Designing a nanobody against the Rpn1302 Pru domain

The target is the Pru domain of Schizosaccharomyces pombe Rpn1302, a homolog of the proteasomal ubiquitin receptor ADRM1.

Target sequence: RGKYGLVSVKAGKLQRKPGTNILQADHRKGVIYMQMASDELLHFYWKERARVSREVEDDYIIFPEEAEFIKIDECTTGRVYALKFKSSSQIHFYWMQEYSDEKDKETASLINQLIADP

Starting nanobody, numbered sequentially rather than by an antibody scheme: EVQLLESGGGLVQPGGSLRLSCAASGFIFRESVMSWVRQAPGKGPEWVSGILIRNGRTYYADSVKGRFTISRDNSKNTLYLQMNSLRAEDTAVYYCAKNVVINRKDIPFDYRGQGTLVTVSS

Structure prediction before any mutation:
Amino acid sequence: RGKYGLVSVKAGKLQRKPGTNILQADHRKGVIYMQMASDELLHFYWKERARVSREVEDDYIIFPEEAEFIKIDECTTGRVYALKFKSSSQIHFYWMQEYSDEKDKETASLINQLIADP
Amino acid sequence: EVQLLESGGGLVQPGGSLRLSCAASGFIFRESVMSWVRQAPGKGPEWVSGILIRNGRTYYADSVKGRFTISRDNSKNTLYLQMNSLRAEDTAVYYCAKNVVINRKDIPFDYRGQGTLVTVSS
């Protein structure tokens, strides 16, 4: 965590309501974390914090510079960010769940640093 | 429109070798990250190997590291997978994929070919 490219932040998922621009929260308490795995690639993980199992729900392999983690400014009250892939239409939405939002921008910057130079 | 056509699959004995090819068109091949993905009967997709844009770095899943080699020929818009020391567990449909991020729990179909079957059996 925080060493050698690792980052960890409490965050939940959001799903786009089909046919709309409305994001609906998955109310589970979750965590985003990133690691360089034995495949030498950066992995972007999500799991529910309450689960005792180490198994992740999401395991995205991110090639260098092929994604961005960006704040969704249209969601002014939700602390919403998206993992957006540059060469596909894939986009995954998250809402930050840390006690305070004071480190949200710093965390996003670190995530983008890791994607650019893992 | 992206088009990917895999070839080179077949039946091979354990310990044998095969070379897969993927002919690509409809996009700037040399500027795309390319991957091989496989799906064994009754199982979810498994990312196998990737290669960065141009003649960039190669990456391998632990299950194939040391046995498989990914390569690309940008002048022919072709991706290759050299598979050596094949095992029964390598039996799968192999797909060529144009993408930059693959969820190892679900691999999108929009940017992959129809696949080529590799069967490793005595």
């Amino acid at each position: 965590r925080g060493k050698y490219g690792l980052v960890s932040v409490k965050a939940g998922k959001l799903q786009r309501k089909p046919g709309t621009n409305i994001l609906q929260a998955d109310h589970r308490k979750g965590v985003i974390y990133m690691q360089m795995a034995s495949d030498e690639l950066l992995h972007f993980y999500w799991k529910e914090r309450a689960r005792v199992s180490r198994e992740v729900e999401d395991d995205y392999i991110i090639f260098p510079e092929e994604a961005e983690f960006i704040k969704i400014d249209e969601c002014t009250t939700g602390r919403v960010y998206a993992l957006k892939f540059k060469s596909s239409s894939q986009i995954h939405f998250y809402w930050m769940q840390e006690y305070s939002d004071e480190k949200d921008k710093e965390t996003a910057s670190l995530i983008n640093q890791l994607i650019a130079d893992p | 429109e992206v088009q990917l056509l895999e070839s080179g699959g077949g039946l091979v004995q354990p310990g044998g070798s095969l070379r897969l090819s993927c002919a690509a068109s409809g996009f700037i091949f040399r500027e795309s990250v390319m991957s091989w993905v496989r799906q064994a009967p009754g199982k979810g997709p498994e990312w196998v190997s990737g290669i960065l844009i141009r003649n960039g770095r190669t990456y391998y899943a632990d299950s194939v590291k040391g046995r498989f080699t990914i390569s690309r020929d940008n002048s022919k818009n072709t991706l290759y997978l050299q598979m050596n020391s094949l095992r029964a567990e390598d039996t799968a449909v192999y797909y060529c994929a144009k993408n930059v991020v693959i969820n190892r729990k679900d691999i999108p179909f929009d940017y992959r070919g129809q696949g080529t079957l590799v069967t490793v059996s005595s």

All structures and binding outcomes here are computed predictions, not measurements.

Problem 1. Val100, in the nanobody's CDR3 loop, grazes target Ile61 and Phe63. Does V100N weaken predicted binding?

Solution. Yes, it does. The variant cannot be placed reliably on the target, so the cause is unclear. Val100 stays.

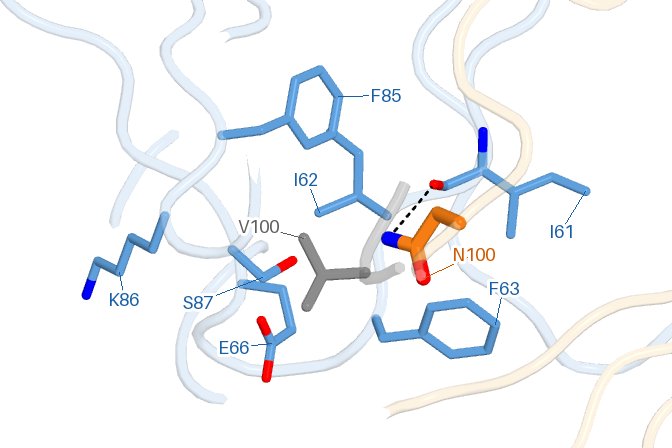
V100N near target Ile61 and Phe63, with the old side chain gray, the new one orange and target residues blue. Here and below, any dashes link polar atoms that lie close in one sampled model; only those that persist from model to model count as bonds in the text.

Problem 2. Ser32 in CDR1 has no consistent target contact. Does S32D make the modelled association less stable?

Solution. No, it becomes more stable, and S32D is kept. Asp32 also lacks a regular partner, so contacts do not explain the gain.

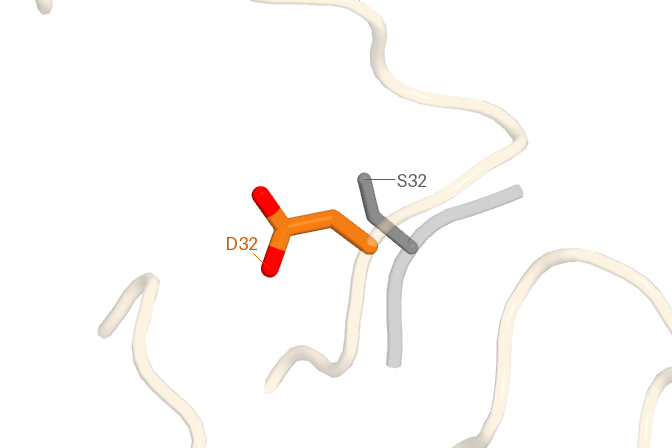
S32D, with no target residue close enough to draw.

Problem 3. Binder Val100 now rests against target Ser87. Would V100S loosen the predicted grip?

Solution. No, it stays about the same, and valine is retained. Ser100 brushes target Ile61 and Phe63. Since serine is tolerated and asparagine is not, size or shape may matter more than polarity.

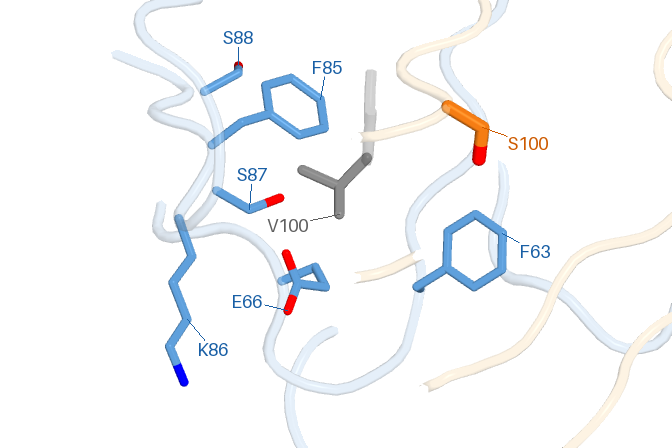
V100S near target Phe63 and Ser87.

Problem 4. Glu31 in CDR1 has no lasting target contact. Which is predicted to bind more tightly, E31K or the best design so far?

Solution. The best design so far. Lys31 skims target Glu66 and Ser87, while binder Lys105 loses its salt bridge to target Glu55. Other contacts form, leaving no clear cause.

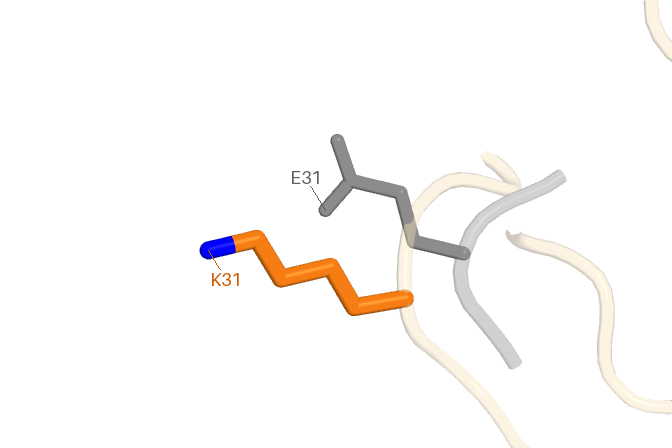
E31K, with no target residue in drawing range.

Problem 5. Arg104 in CDR3 lies against target Asp59 and Ile61, pairing backbones with Asp59. Does R104A weaken predicted binding?

Solution. Yes, and Arg104 stays. Ala104 hardly reaches target Asp59, and the backbone hydrogen bond disappears. The long side chain probably steadies the loop on this acidic strand.

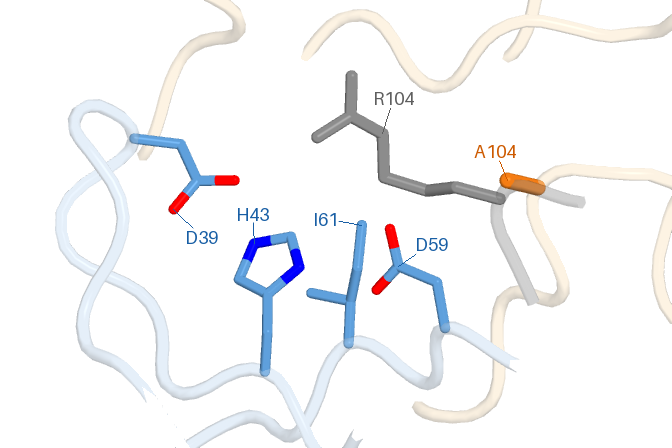
R104A near target Asp59 and Ile61.

Problem 6. Ile102 in CDR3 nestles against target Ile61, their backbones hydrogen-bonded. Does I102Q destabilize the modelled association?

Solution. Yes, greatly, so it is dropped. No dependable bound arrangement emerges. Polar glutamine likely suits this hydrophobic spot poorly.

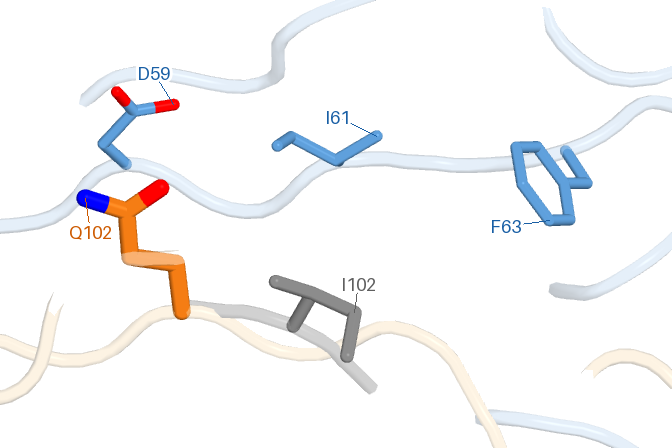
I102Q near target Asp59, Ile61 and Phe63.

Problem 7. Pro108 in CDR3 makes no persistent target contact. Would P108Y loosen the predicted grip?

Solution. No, it tightens greatly, and P108Y joins S32D. Tyr108 meets target Gln90, and binder Asn99 gains a hydrogen bond to the backbone of target Ser87. The ring plausibly reaches surface that proline cannot.

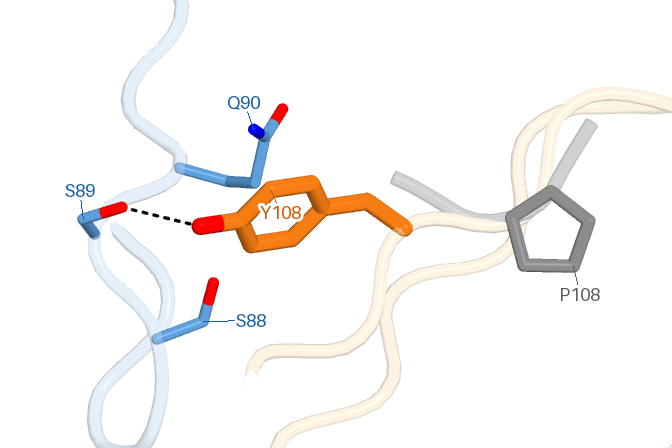
P108Y near target Ser88, Ser89 and Gln90.

Problem 8. Arg30 in CDR1 has no regular target partner. Which is predicted to bind more tightly, R30D or the best design so far?

Solution. The best design so far. Asp30 has no partner either. Binder Asn99 loses its hydrogen bond to target Ser87, among other shifts, so the effect may be indirect.

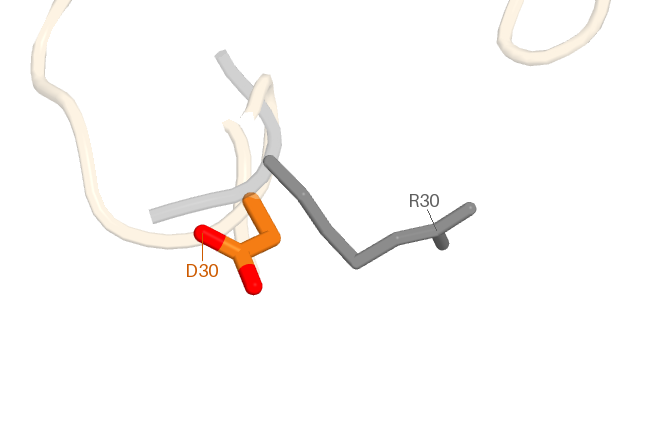
R30D, with no target residue near enough to show.

Problem 9. Binder Arg30 thus remains, still unengaged with the target. Does R30E weaken predicted binding?

Solution. No, binding looks unaffected, and arginine is retained. Glu30 makes no consistent contact. Charge reversal alone therefore seems not to explain the previous step.

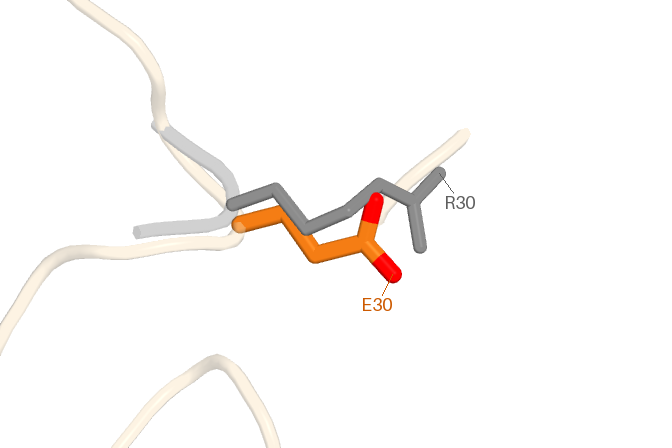
R30E, with no target residue in drawing range.

Problem 10. Val101 in CDR3 sits against target Tyr60, Phe85 and Gln90. Does V101Q make the modelled association less stable?

Solution. Yes, far less, so Val101 stays. Gln101 still touches target Tyr60 and hydrogen-bonds to Gln90 and His92, but loses Phe85. Polar bonds apparently cannot replace nonpolar packing in this aromatic patch.

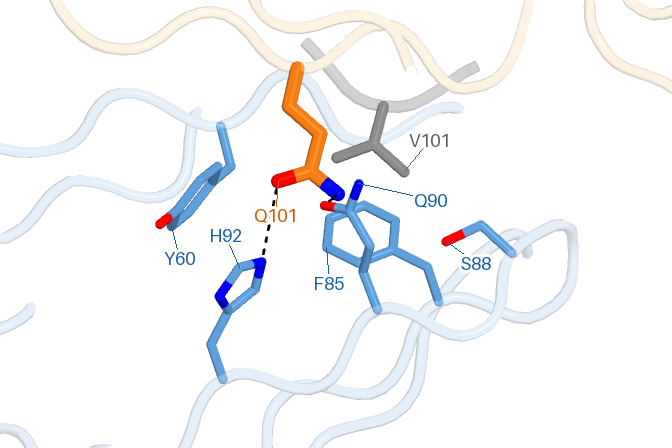
V101Q near target Tyr60, Phe85, Gln90 and His92.

Problem 11. Binder Tyr108 leans on target Gln90. Would Y108N loosen the predicted grip?

Solution. Probably, and tyrosine stays. Asn108 only grazes target Gln90, consistent with a benefit from the larger ring.

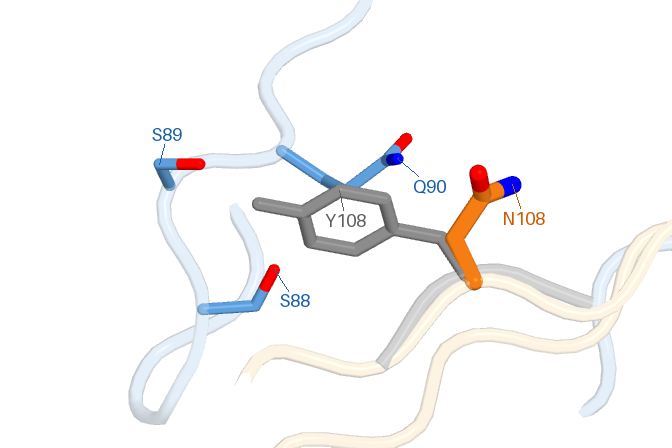
Y108N near target Ser88, Ser89 and Gln90.

Problem 12. Binder Ile102 now touches target Phe63 as well as Ile61, keeping its backbone bond. With Tyr108 present, which is predicted to bind more tightly, I102Q or the best design so far?

Solution. The best design so far, by a wide margin. Again the variant has no reliable placement, suggesting that Tyr108 cannot compensate for losing this hydrophobic anchor.

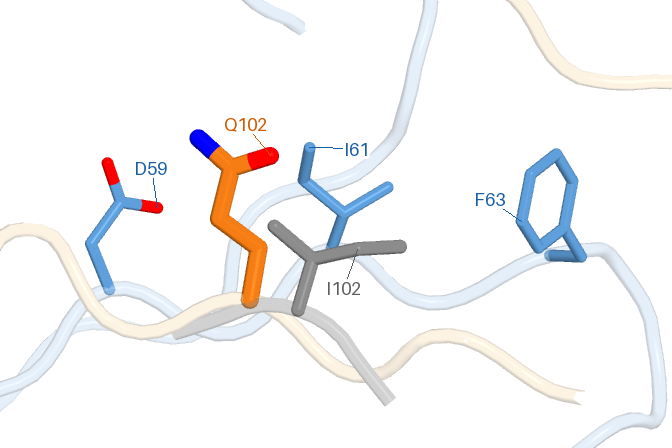
I102Q in the Tyr108 design, near target Ile61 and Phe63.

Problem 13. Asn99 in CDR3 touches target Ser87 and hydrogen-bonds to its backbone. Does N99Q weaken predicted binding?

Solution. Yes, sharply, so Asn99 stays. Gln99 contacts target Ser87 and Ser88, still hydrogen-bonding to Ser87 but no longer to its backbone. Binder Ile102 loses target Phe63, and binder Asn103 loses packing against target Asp58. The extra methylene may displace the loop.

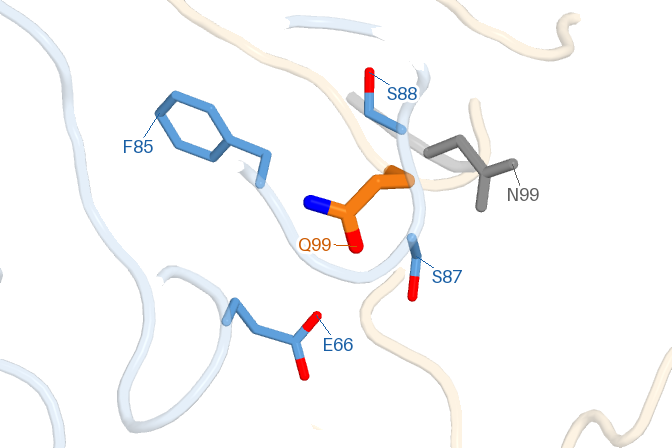
N99Q near target Ser87 and Ser88.

Problem 14. Tyr59 in CDR2 lies across target Glu40, Leu41, Phe63 and Pro64. Does Y59W destabilize the modelled association?

Solution. No, it becomes more stable, and Y59W is kept. Trp59 retains those partners and adds a hydrogen bond to the backbone of target Glu40. That bond and the broader ring likely outweigh the hydrogen bonds lost to target Ser38 and the Ser87 backbone.

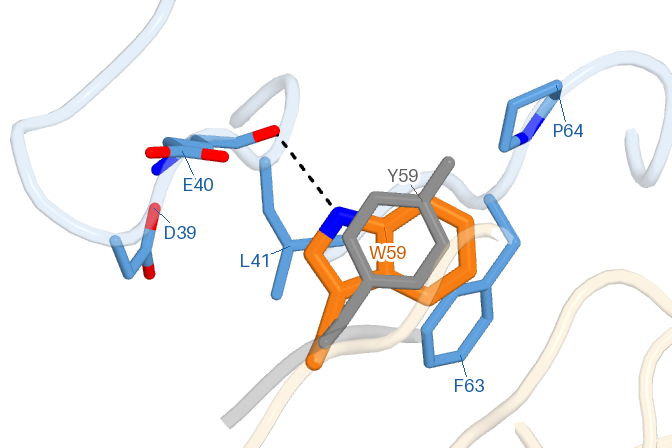
Y59W near target Glu40, Leu41, Phe63 and Pro64.

Problem 15. Binder Glu31 now brushes target Lys86. Would E31D loosen the predicted grip?

Solution. Yes, so Glu31 stays. Asp31 has no lasting contact, and binder Trp59 loses its bond to target Glu40. Both lysine and aspartate fare worse here, suggesting that charge is not the whole story.

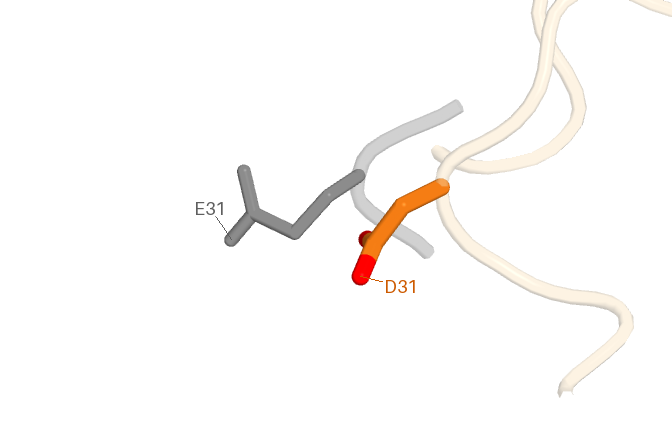
E31D, with no target residue close enough to draw.

Problem 16. Asn103 in CDR3 hydrogen-bonds to target Asp58, Tyr60 and the Asp59 backbone. Which is predicted to bind more tightly, N103H or the best design so far?

Solution. Neither; they look equivalent, and Asn103 stays. His103 touches the same target residues but hydrogen-bonds only to Asp58. Ring packing, or new salt bridges from binder Arg57 to target Glu40 and Asp117, may compensate.

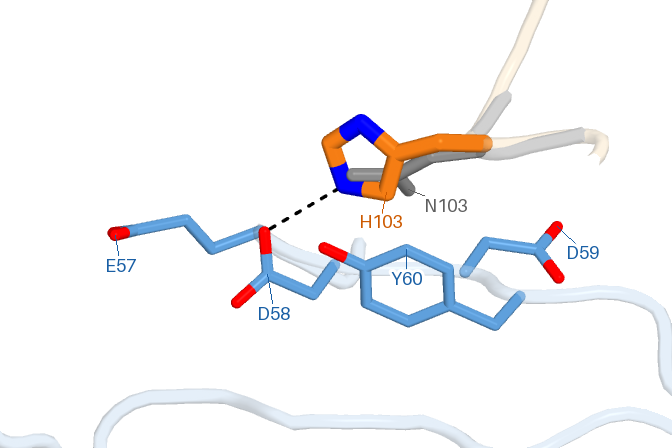
N103H near target Asp58, Asp59 and Tyr60.

The best design overall is S32D+Y59W+P108Y, predicted to bind far better than the starting nanobody: EVQLLESGGGLVQPGGSLRLSCAASGFIFREDVMSWVRQAPGKGPEWVSGILIRNGRTWYADSVKGRFTISRDNSKNTLYLQMNSLRAEDTAVYYCAKNVVINRKDIYFDYRGQGTLVTVSS

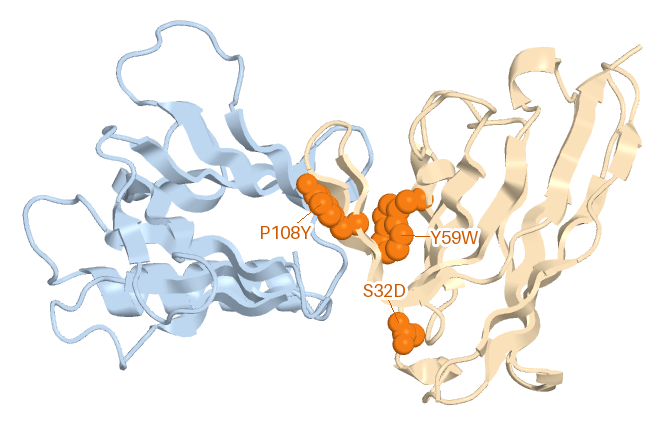
The final complex, with the target pale blue, the binder pale orange and the S32D+Y59W+P108Y side chains as orange spheres.

The predictions favor a CDR3 that pairs its backbone with the target strand at Asp59 and Ile61. On the binder, that means nonpolar Val101 against target Tyr60 and Phe85, nonpolar Ile102 against target Ile61 and Phe63, and long, positive Arg104 beside target Glu55 and Asp59. They also favor short Asn99 beside target Ser87, and large aromatics at binder positions 59 and 108: tryptophan over target Leu41, Phe63 and Pro64, and tyrosine against target Gln90. In CDR1 they prefer Glu31 and Asp32, though contacts do not show why, and Asp32 ends up near the like charge of target Glu66.

The modelled binder tolerates Glu30, Ser100 and His103 without gain. The predictions argue most strongly against glutamine at binder positions 99, 101 and 102, and also against Ala104, Asn100, Asp30, Lys31, Asp31 and probably Asn108.